# A minibinder at the strand and helix of a NUDIX hydrolase

The target is a NUDIX hydrolase from Chryseomicrobium, or possibly one domain of that protein. The site considered here combines an exposed β-strand, a neighbouring helix and a patch of aromatic residues. All structures and binding effects described below come from computation, not from measurement.

Target sequence: MKTIKCTGVRAILVKDNKLLMMKSNRGDYKFPGGGMEEGEDEVTALAREIREETGYTDFVIAGLAGTVIQAHPDIYLTDAWYYQTSPYYLVILKSDATQPLALTEDEIDHGFHAVWTTPKEAIQANEAVPINPFLNFYIERENLVLQVVQDRWMPKEETLHAND

Starting binder, 80 residues: MRRSELRELIEDLVEEAIEDFDDDDDDRPALFRDAGGRPPVYVGWQNSGGNRQLIVVLFEDDDDEVEIDEDELRRAFRRR

In the starting model, the binder's third strand pairs with the target strand, with binder L54, V56, L58 and E60 making backbone hydrogen bonds to target A71, I69, T67 and A65. The binder's second and third strands face the target helix that carries E140, L144, V148 and R152. Its first helix and the following loop reach target M1, K5, W81 and Y83.

A script chooses the replacements, all in the binder. Each round modifies the best design so far and is compared with it.

## The first helix and second strand

In round 1, R7T+Q46Y is predicted to have no real effect on binding. Binder R7 only grazes the target, and threonine makes no lasting contact. Y46 packs against target E140 and L144, which glutamine merely brushed, but binder S48 loses its hydrogen bond to E140. Gains and losses may cancel, and the starting design stays.

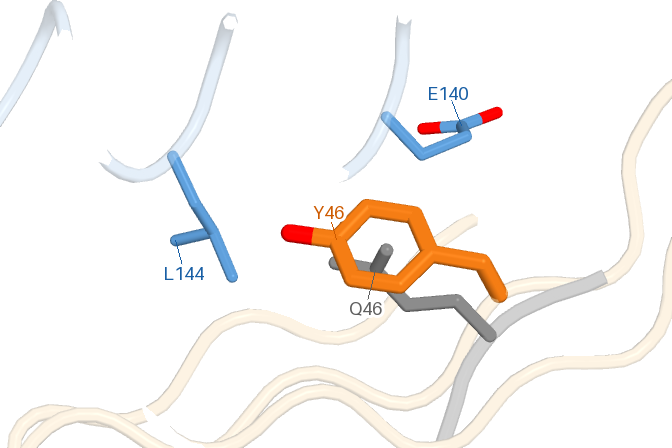
Q46Y beside target E140 and L144, with the old side chain gray, the new one orange and target residues blue, as in all the close-ups. Throughout, dashed lines are the polar contacts of just the one model drawn; the discussion ignores those that don't recur across predictions.

Round 2 tests I18L+Y42L+L58T, and the predicted outcome is a large loss of affinity. Beforehand, binder I18 packs on target M1, A71 and W81, Y42 rests on L144, and L58 pairs with T67. The variant cannot be placed reliably on the target, so its contacts offer no explanation. It is discarded.

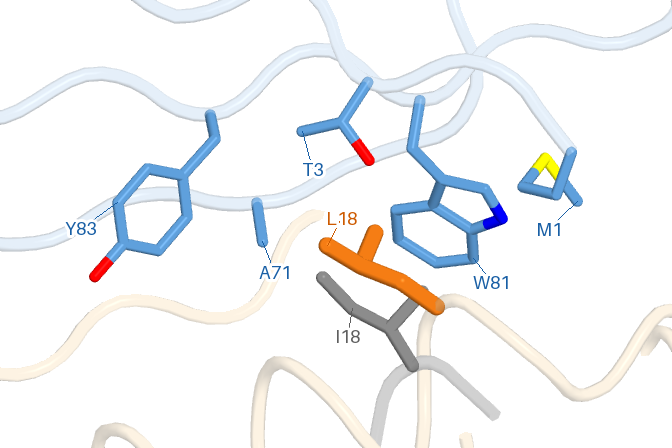
I18L with target M1, T3, A71, W81 and Y83.

## The third strand against the target helix

After G44L+F59P in round 3, modelled binding improves. L44 puts a side chain lightly against target E140 and L144, where glycine had no stable contact. F59 lay on target V148, whereas P59 lies on R152. At the strand's other end, binder N51 and R52 now meet target I131 and P73, although S48 and Q53 lose hydrogen bonds to E140. The wider packing may account for the gain. Both replacements are carried forward.

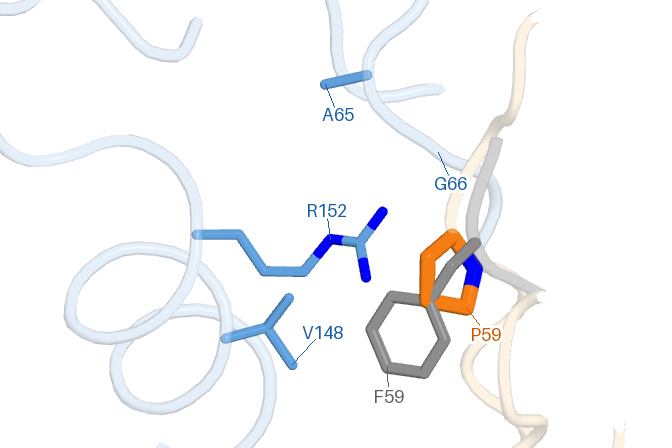
F59P with target A65, G66, V148 and R152.

If the binder takes on D26E+Q53N+V57M, in round 4, its engagement is predicted to be impaired. Position 26 stays off the interface. N53 bonds to target E140 but gives up glutamine's bond to Q70 and its packing on H72. M57 keeps target L144 and V148 while trading V68 for V145. The new contacts with I131 and P73 also disappear, so a looser hold at that end is one possible cause. The set is dropped.

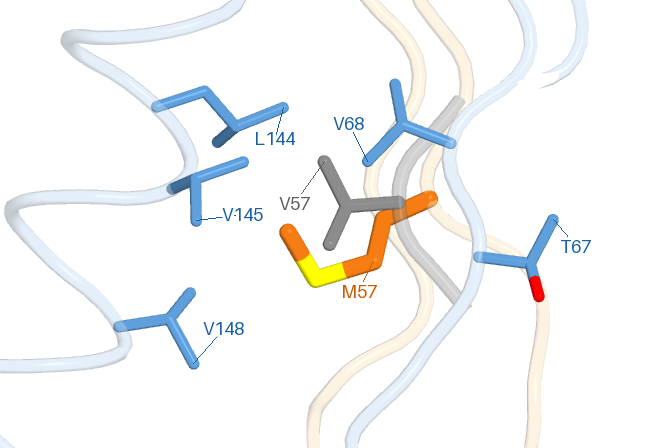
V57M with target T67, V68, L144, V145 and V148.

The round 5 variant, F32V+P40A+V57M, is expected to associate more readily. Neither position 32 nor 40 holds a steady target contact, before or after. This time M57 keeps target V68 and V148 and reaches V145 in place of L144. A long, flexible, nonpolar side chain plausibly suits this hollow between strand and helix, though methionine's mixed results leave the credit uncertain. Binder E19 also gains target M1, and E60 makes a backbone hydrogen bond with R152. This becomes the best design so far.

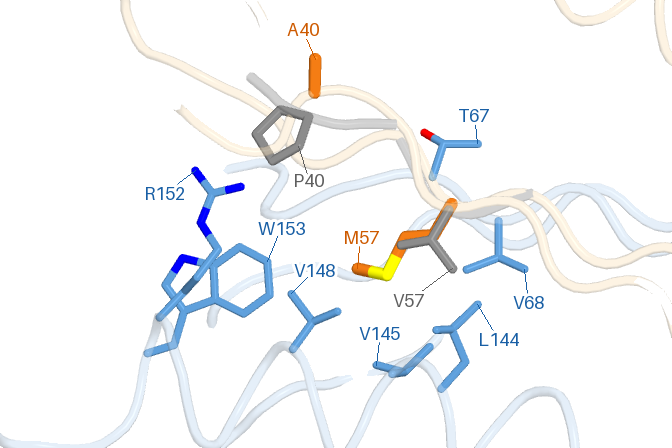
V57M and P40A with target T67, V68, L144, V145, V148, R152 and W153.

In round 6, N51S+I55Y makes the binder less adhesive in the model. S51 loses asparagine's contact with target I131. Y55 retains isoleucine's packing on E140 and R141, adds Q70 and hydrogen bonds to E140. Its neighbours fare less well, as binder Q53 loses its bond to Q70, R52 leaves P73 and M57 leaves V145. The bulky ring may make its own contacts at their expense. Neither change is kept.

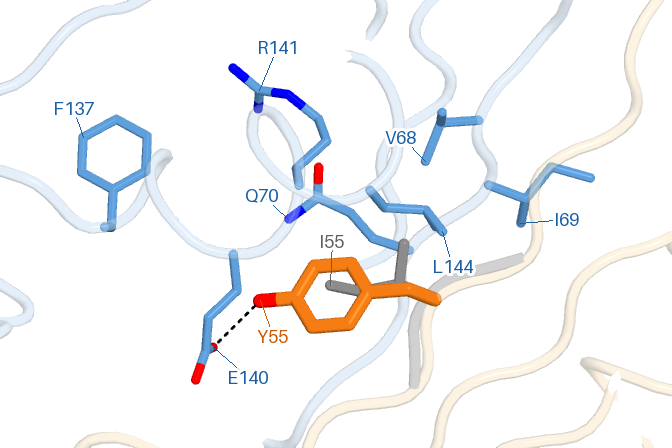
I55Y with target V68, I69, Q70, F137, E140, R141 and L144.

## The polar patch at Q70 and E140

L44H+Q53R, in round 7, is predicted to weaken binding greatly. H44 lacks even leucine's light touch on target E140. R53 forms a salt bridge with E140 and stays on H72, but loses the Q70 hydrogen bond and the F137 packing that glutamine has at this stage. Binder I55 also slips off R141. An ion pair must pay for shedding water, and this one apparently cannot offset the losses. The pair is rejected.

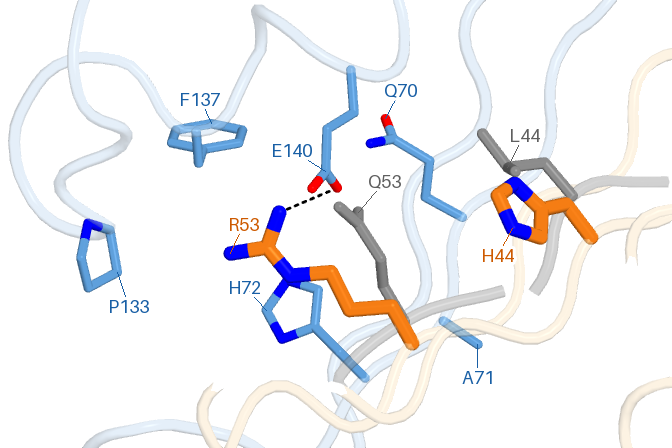
Q53R and L44H with target Q70, A71, H72, P133, F137 and E140.

For Y42F+Q53A in round 8, the computed outcome is a loss of affinity. F42 keeps target L144 but no longer meets V148 as tyrosine does. A53 cannot bond to Q70 through its side chain and only skims A71 and H72. Contacts with target M1 and P73 go as well. Both replacements remove atoms from the interface, and either could be responsible. Neither is retained.

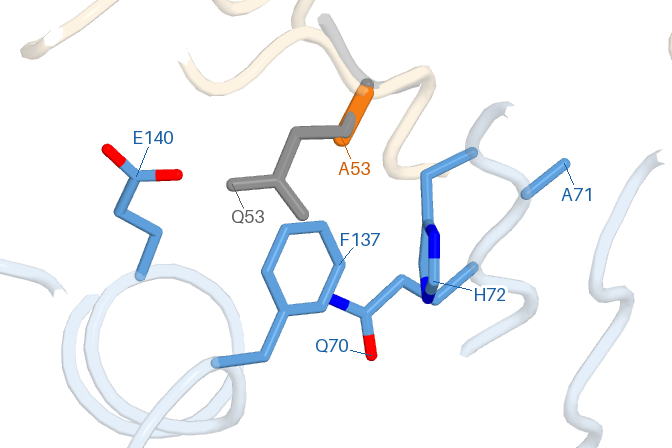
Q53A with target Q70, A71, H72, F137 and E140.

## The flanks and ends of the paired strand

Following R7K+P39F in round 9, predicted binding deteriorates. Binder R7 brushes target T67, I69 and T85, while lysine brushes T67 alone. F39 loses proline's faint contact with R152, and nearby binder Y42 loses V148. Removing proline may loosen the loop leading into the second strand, but such small contact changes explain little. The variant is set aside.

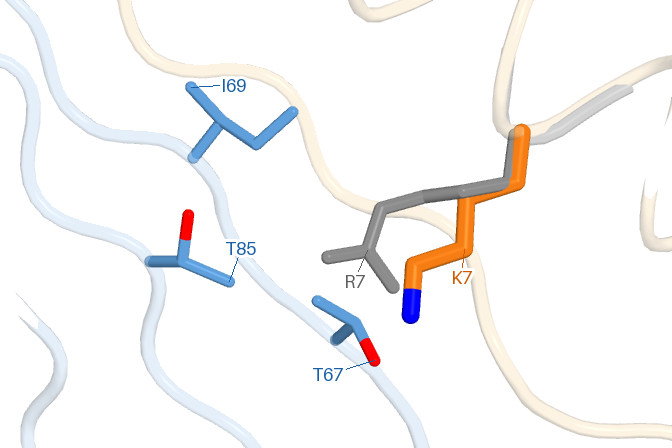
R7K with target T67, I69 and T85.

With Y42W+L54E in round 10, engagement is expected to be severely impaired. The binder shifts on the target. W42 keeps target V148 but loses L144, and E54 no longer makes the backbone bond to A71, only grazing I69 and Q70. The salt bridge from binder E15 to target K5 breaks too. A larger ring or a new charge in the paired strand could each unseat the binder. Both are discarded.

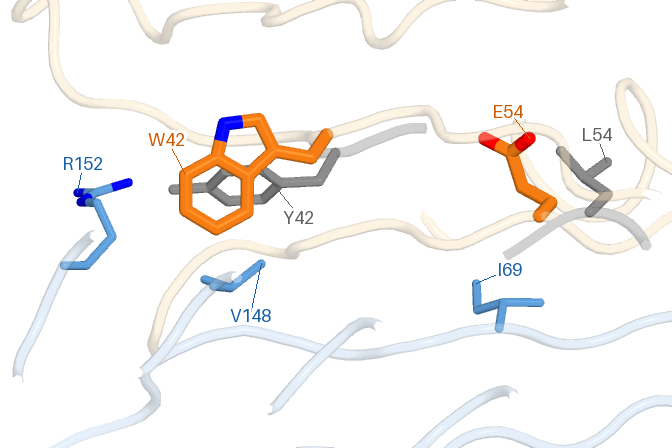
Y42W and L54E with target I69, V148 and R152, the old binder laid onto the new pose.

The Q53N+E60K variant of round 11 associates less readily, by prediction. N53 bonds to both target Q70 and E140, though it loses glutamine's packing on H72 and F137. K60 preserves the contacts with L64 and A65 but loses the backbone bond with R152. Placing a positive charge near that arginine is a plausible cause, and the pair is not adopted.

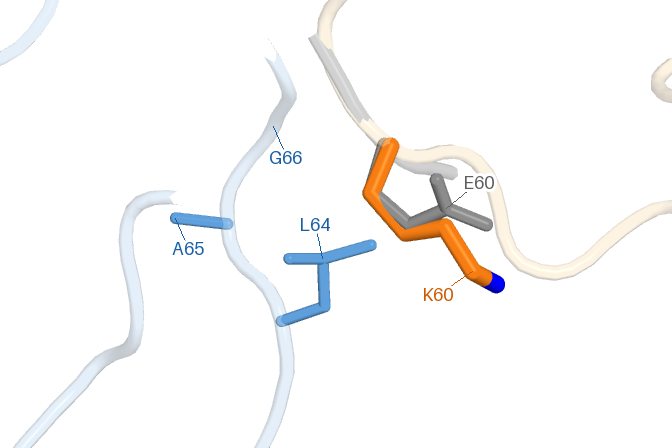
E60K with target L64, A65 and G66.

In round 12, I18M+P59E leaves the binder with a weaker predicted hold. M18 stays on target W81 and exchanges M1 for A71 and H72. E59 turns proline's packing on R152 into a salt bridge. Meanwhile, binder E15 loses its bridge to K5, E19 leaves M1 and R52 leaves P73. One ion pair has replaced another, and the lost packing may tip the balance. The best design so far is unchanged.

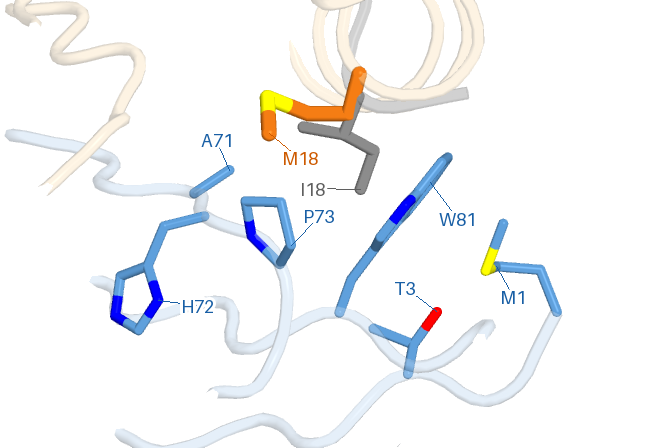
I18M with target M1, T3, A71, H72, P73 and W81.

## Positions 46 and 53 around E140

Round 13 introduces F21Y+Q46N+Q53L, which weakens binding in the model. Y21 packs on target W81 as phenylalanine did, and N46 reproduces glutamine's hydrogen bond and packing with E140. The clearest difference is L53, which rests on H72 and E140 but leaves F137 and cannot bond to Q70. This suggests that filling the space is insufficient in so polar a patch. The set is dropped.

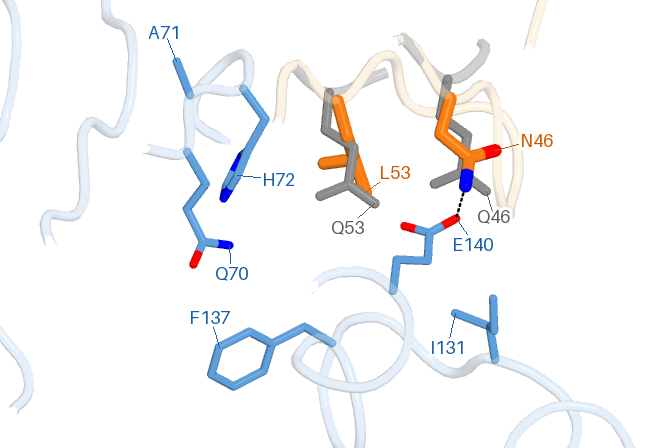
Q53L and Q46N with target Q70, A71, H72, I131, F137 and E140.

Round 14 brings Q46L+Q53N, with a predicted gain of affinity. L46 gives up glutamine's hydrogen bond to target E140 but still packs against it. N53 leaves H72, keeps F137 and bonds to both Q70 and E140. Asparagine at 53 accompanied losses in rounds 4 and 11, so its value may depend on its partners, or the gain may come from leucine. One reading is that L46 shelters E140 while N53 takes over the hydrogen bond. Both are carried forward.

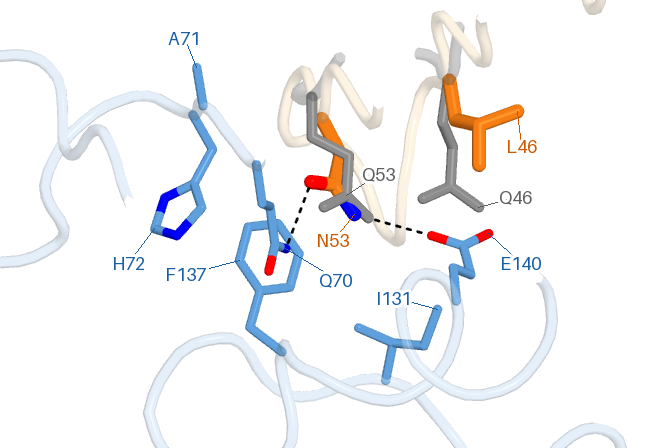
Q53N and Q46L with target Q70, A71, H72, I131, F137 and E140.

## The outer surface and aromatic contacts

After D26E+R75E in round 15, computed binding remains comparable. Neither the loop residue at 26 nor the second-helix residue at 75 has a steady target contact in either form, which probably explains why even a charge reversal is tolerated. The changes are not kept.

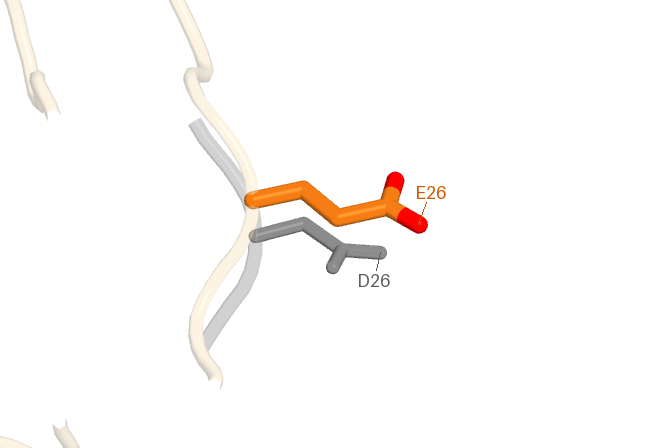
D26E, with no target residue close enough to be drawn.

If the binder takes on E15L+I18V+F21M, in round 16, the model expects poorer engagement. L15 packs on target Y83 but forfeits the salt bridge with K5. The shorter V18 keeps W81 and loses A71, while M21 meets W81 without an aromatic ring. The lost charge pairing and thinner packing could both contribute. The variant is rejected.

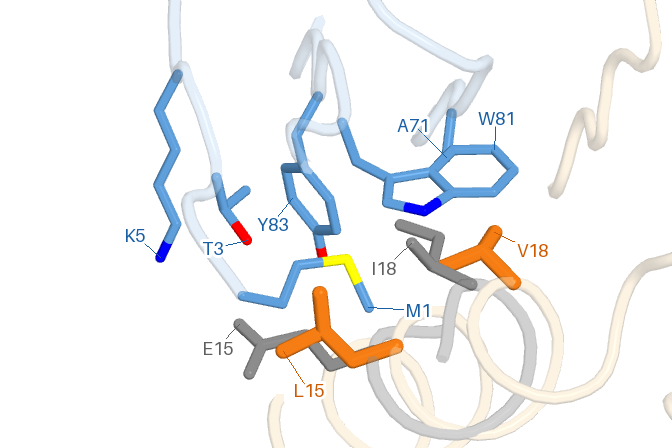
I18V and E15L with target M1, T3, K5, A71, W81 and Y83.

The N51Y+D61G+E72A variant of round 17 is predicted to associate about as readily as the best design so far. Y51 keeps asparagine's contact with target F137 and adds P133, while binder positions 61 and 72 remain out of steady contact. Extra packing at this rim seems to bring little, and the set is not adopted.

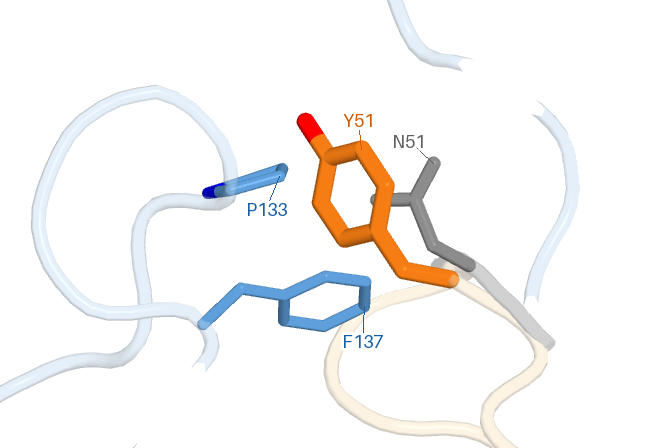
N51Y with target P133 and F137.

## What the target asks of a binder

The best design overall comes from round 14 and carries F32V+P40A+G44L+Q46L+Q53N+V57M+F59P. Its modelled interface is confident, and its predicted binding is far better than that of the start.

Final binder: MRRSELRELIEDLVEEAIEDFDDDDDDRPALVRDAGGRPAVYVLWLNSGGNRNLIVMLPEDDDDEVEIDEDELRRAFRRR

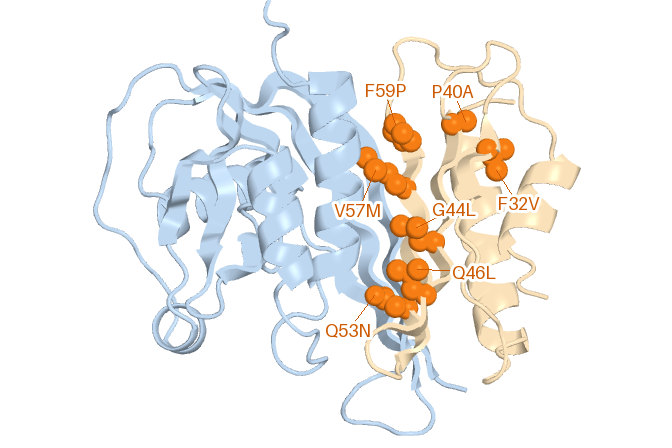
The whole final complex, with the target pale blue, the binder pale orange and side chains that differ from the start shown as orange spheres.

Because replacements come in groups, preferences at single positions remain inferences. The predictions favor an intact strand pairing through binder positions 54, 56, 58 and 60, with largely nonpolar cover over the target helix. Y42 and L44 provide that cover at target L144, and the flexible M57 reaches V68, L144, V145 and V148. Proline at 59 and glutamate at 60 are favored near target R152.

Around target Q70 and E140, the predictions favor a neutral amide at binder 53, best as asparagine alongside L46, with I55 packing nearby and S48 adding a hydrogen bond. On the other flank, they favor an acid at 15 for target K5, nonpolar V14 against I69 and Y83, and I18 and aromatic F21 against W81.

Changes to avoid, judging by the variants that contain them, include arginine, alanine or leucine at 53, a bulky ring at 55, an acid at 54, a positive charge at 60 and substitutes for Y42. New salt bridges and extra contacts bring no predicted benefit when established contacts are lost along the way.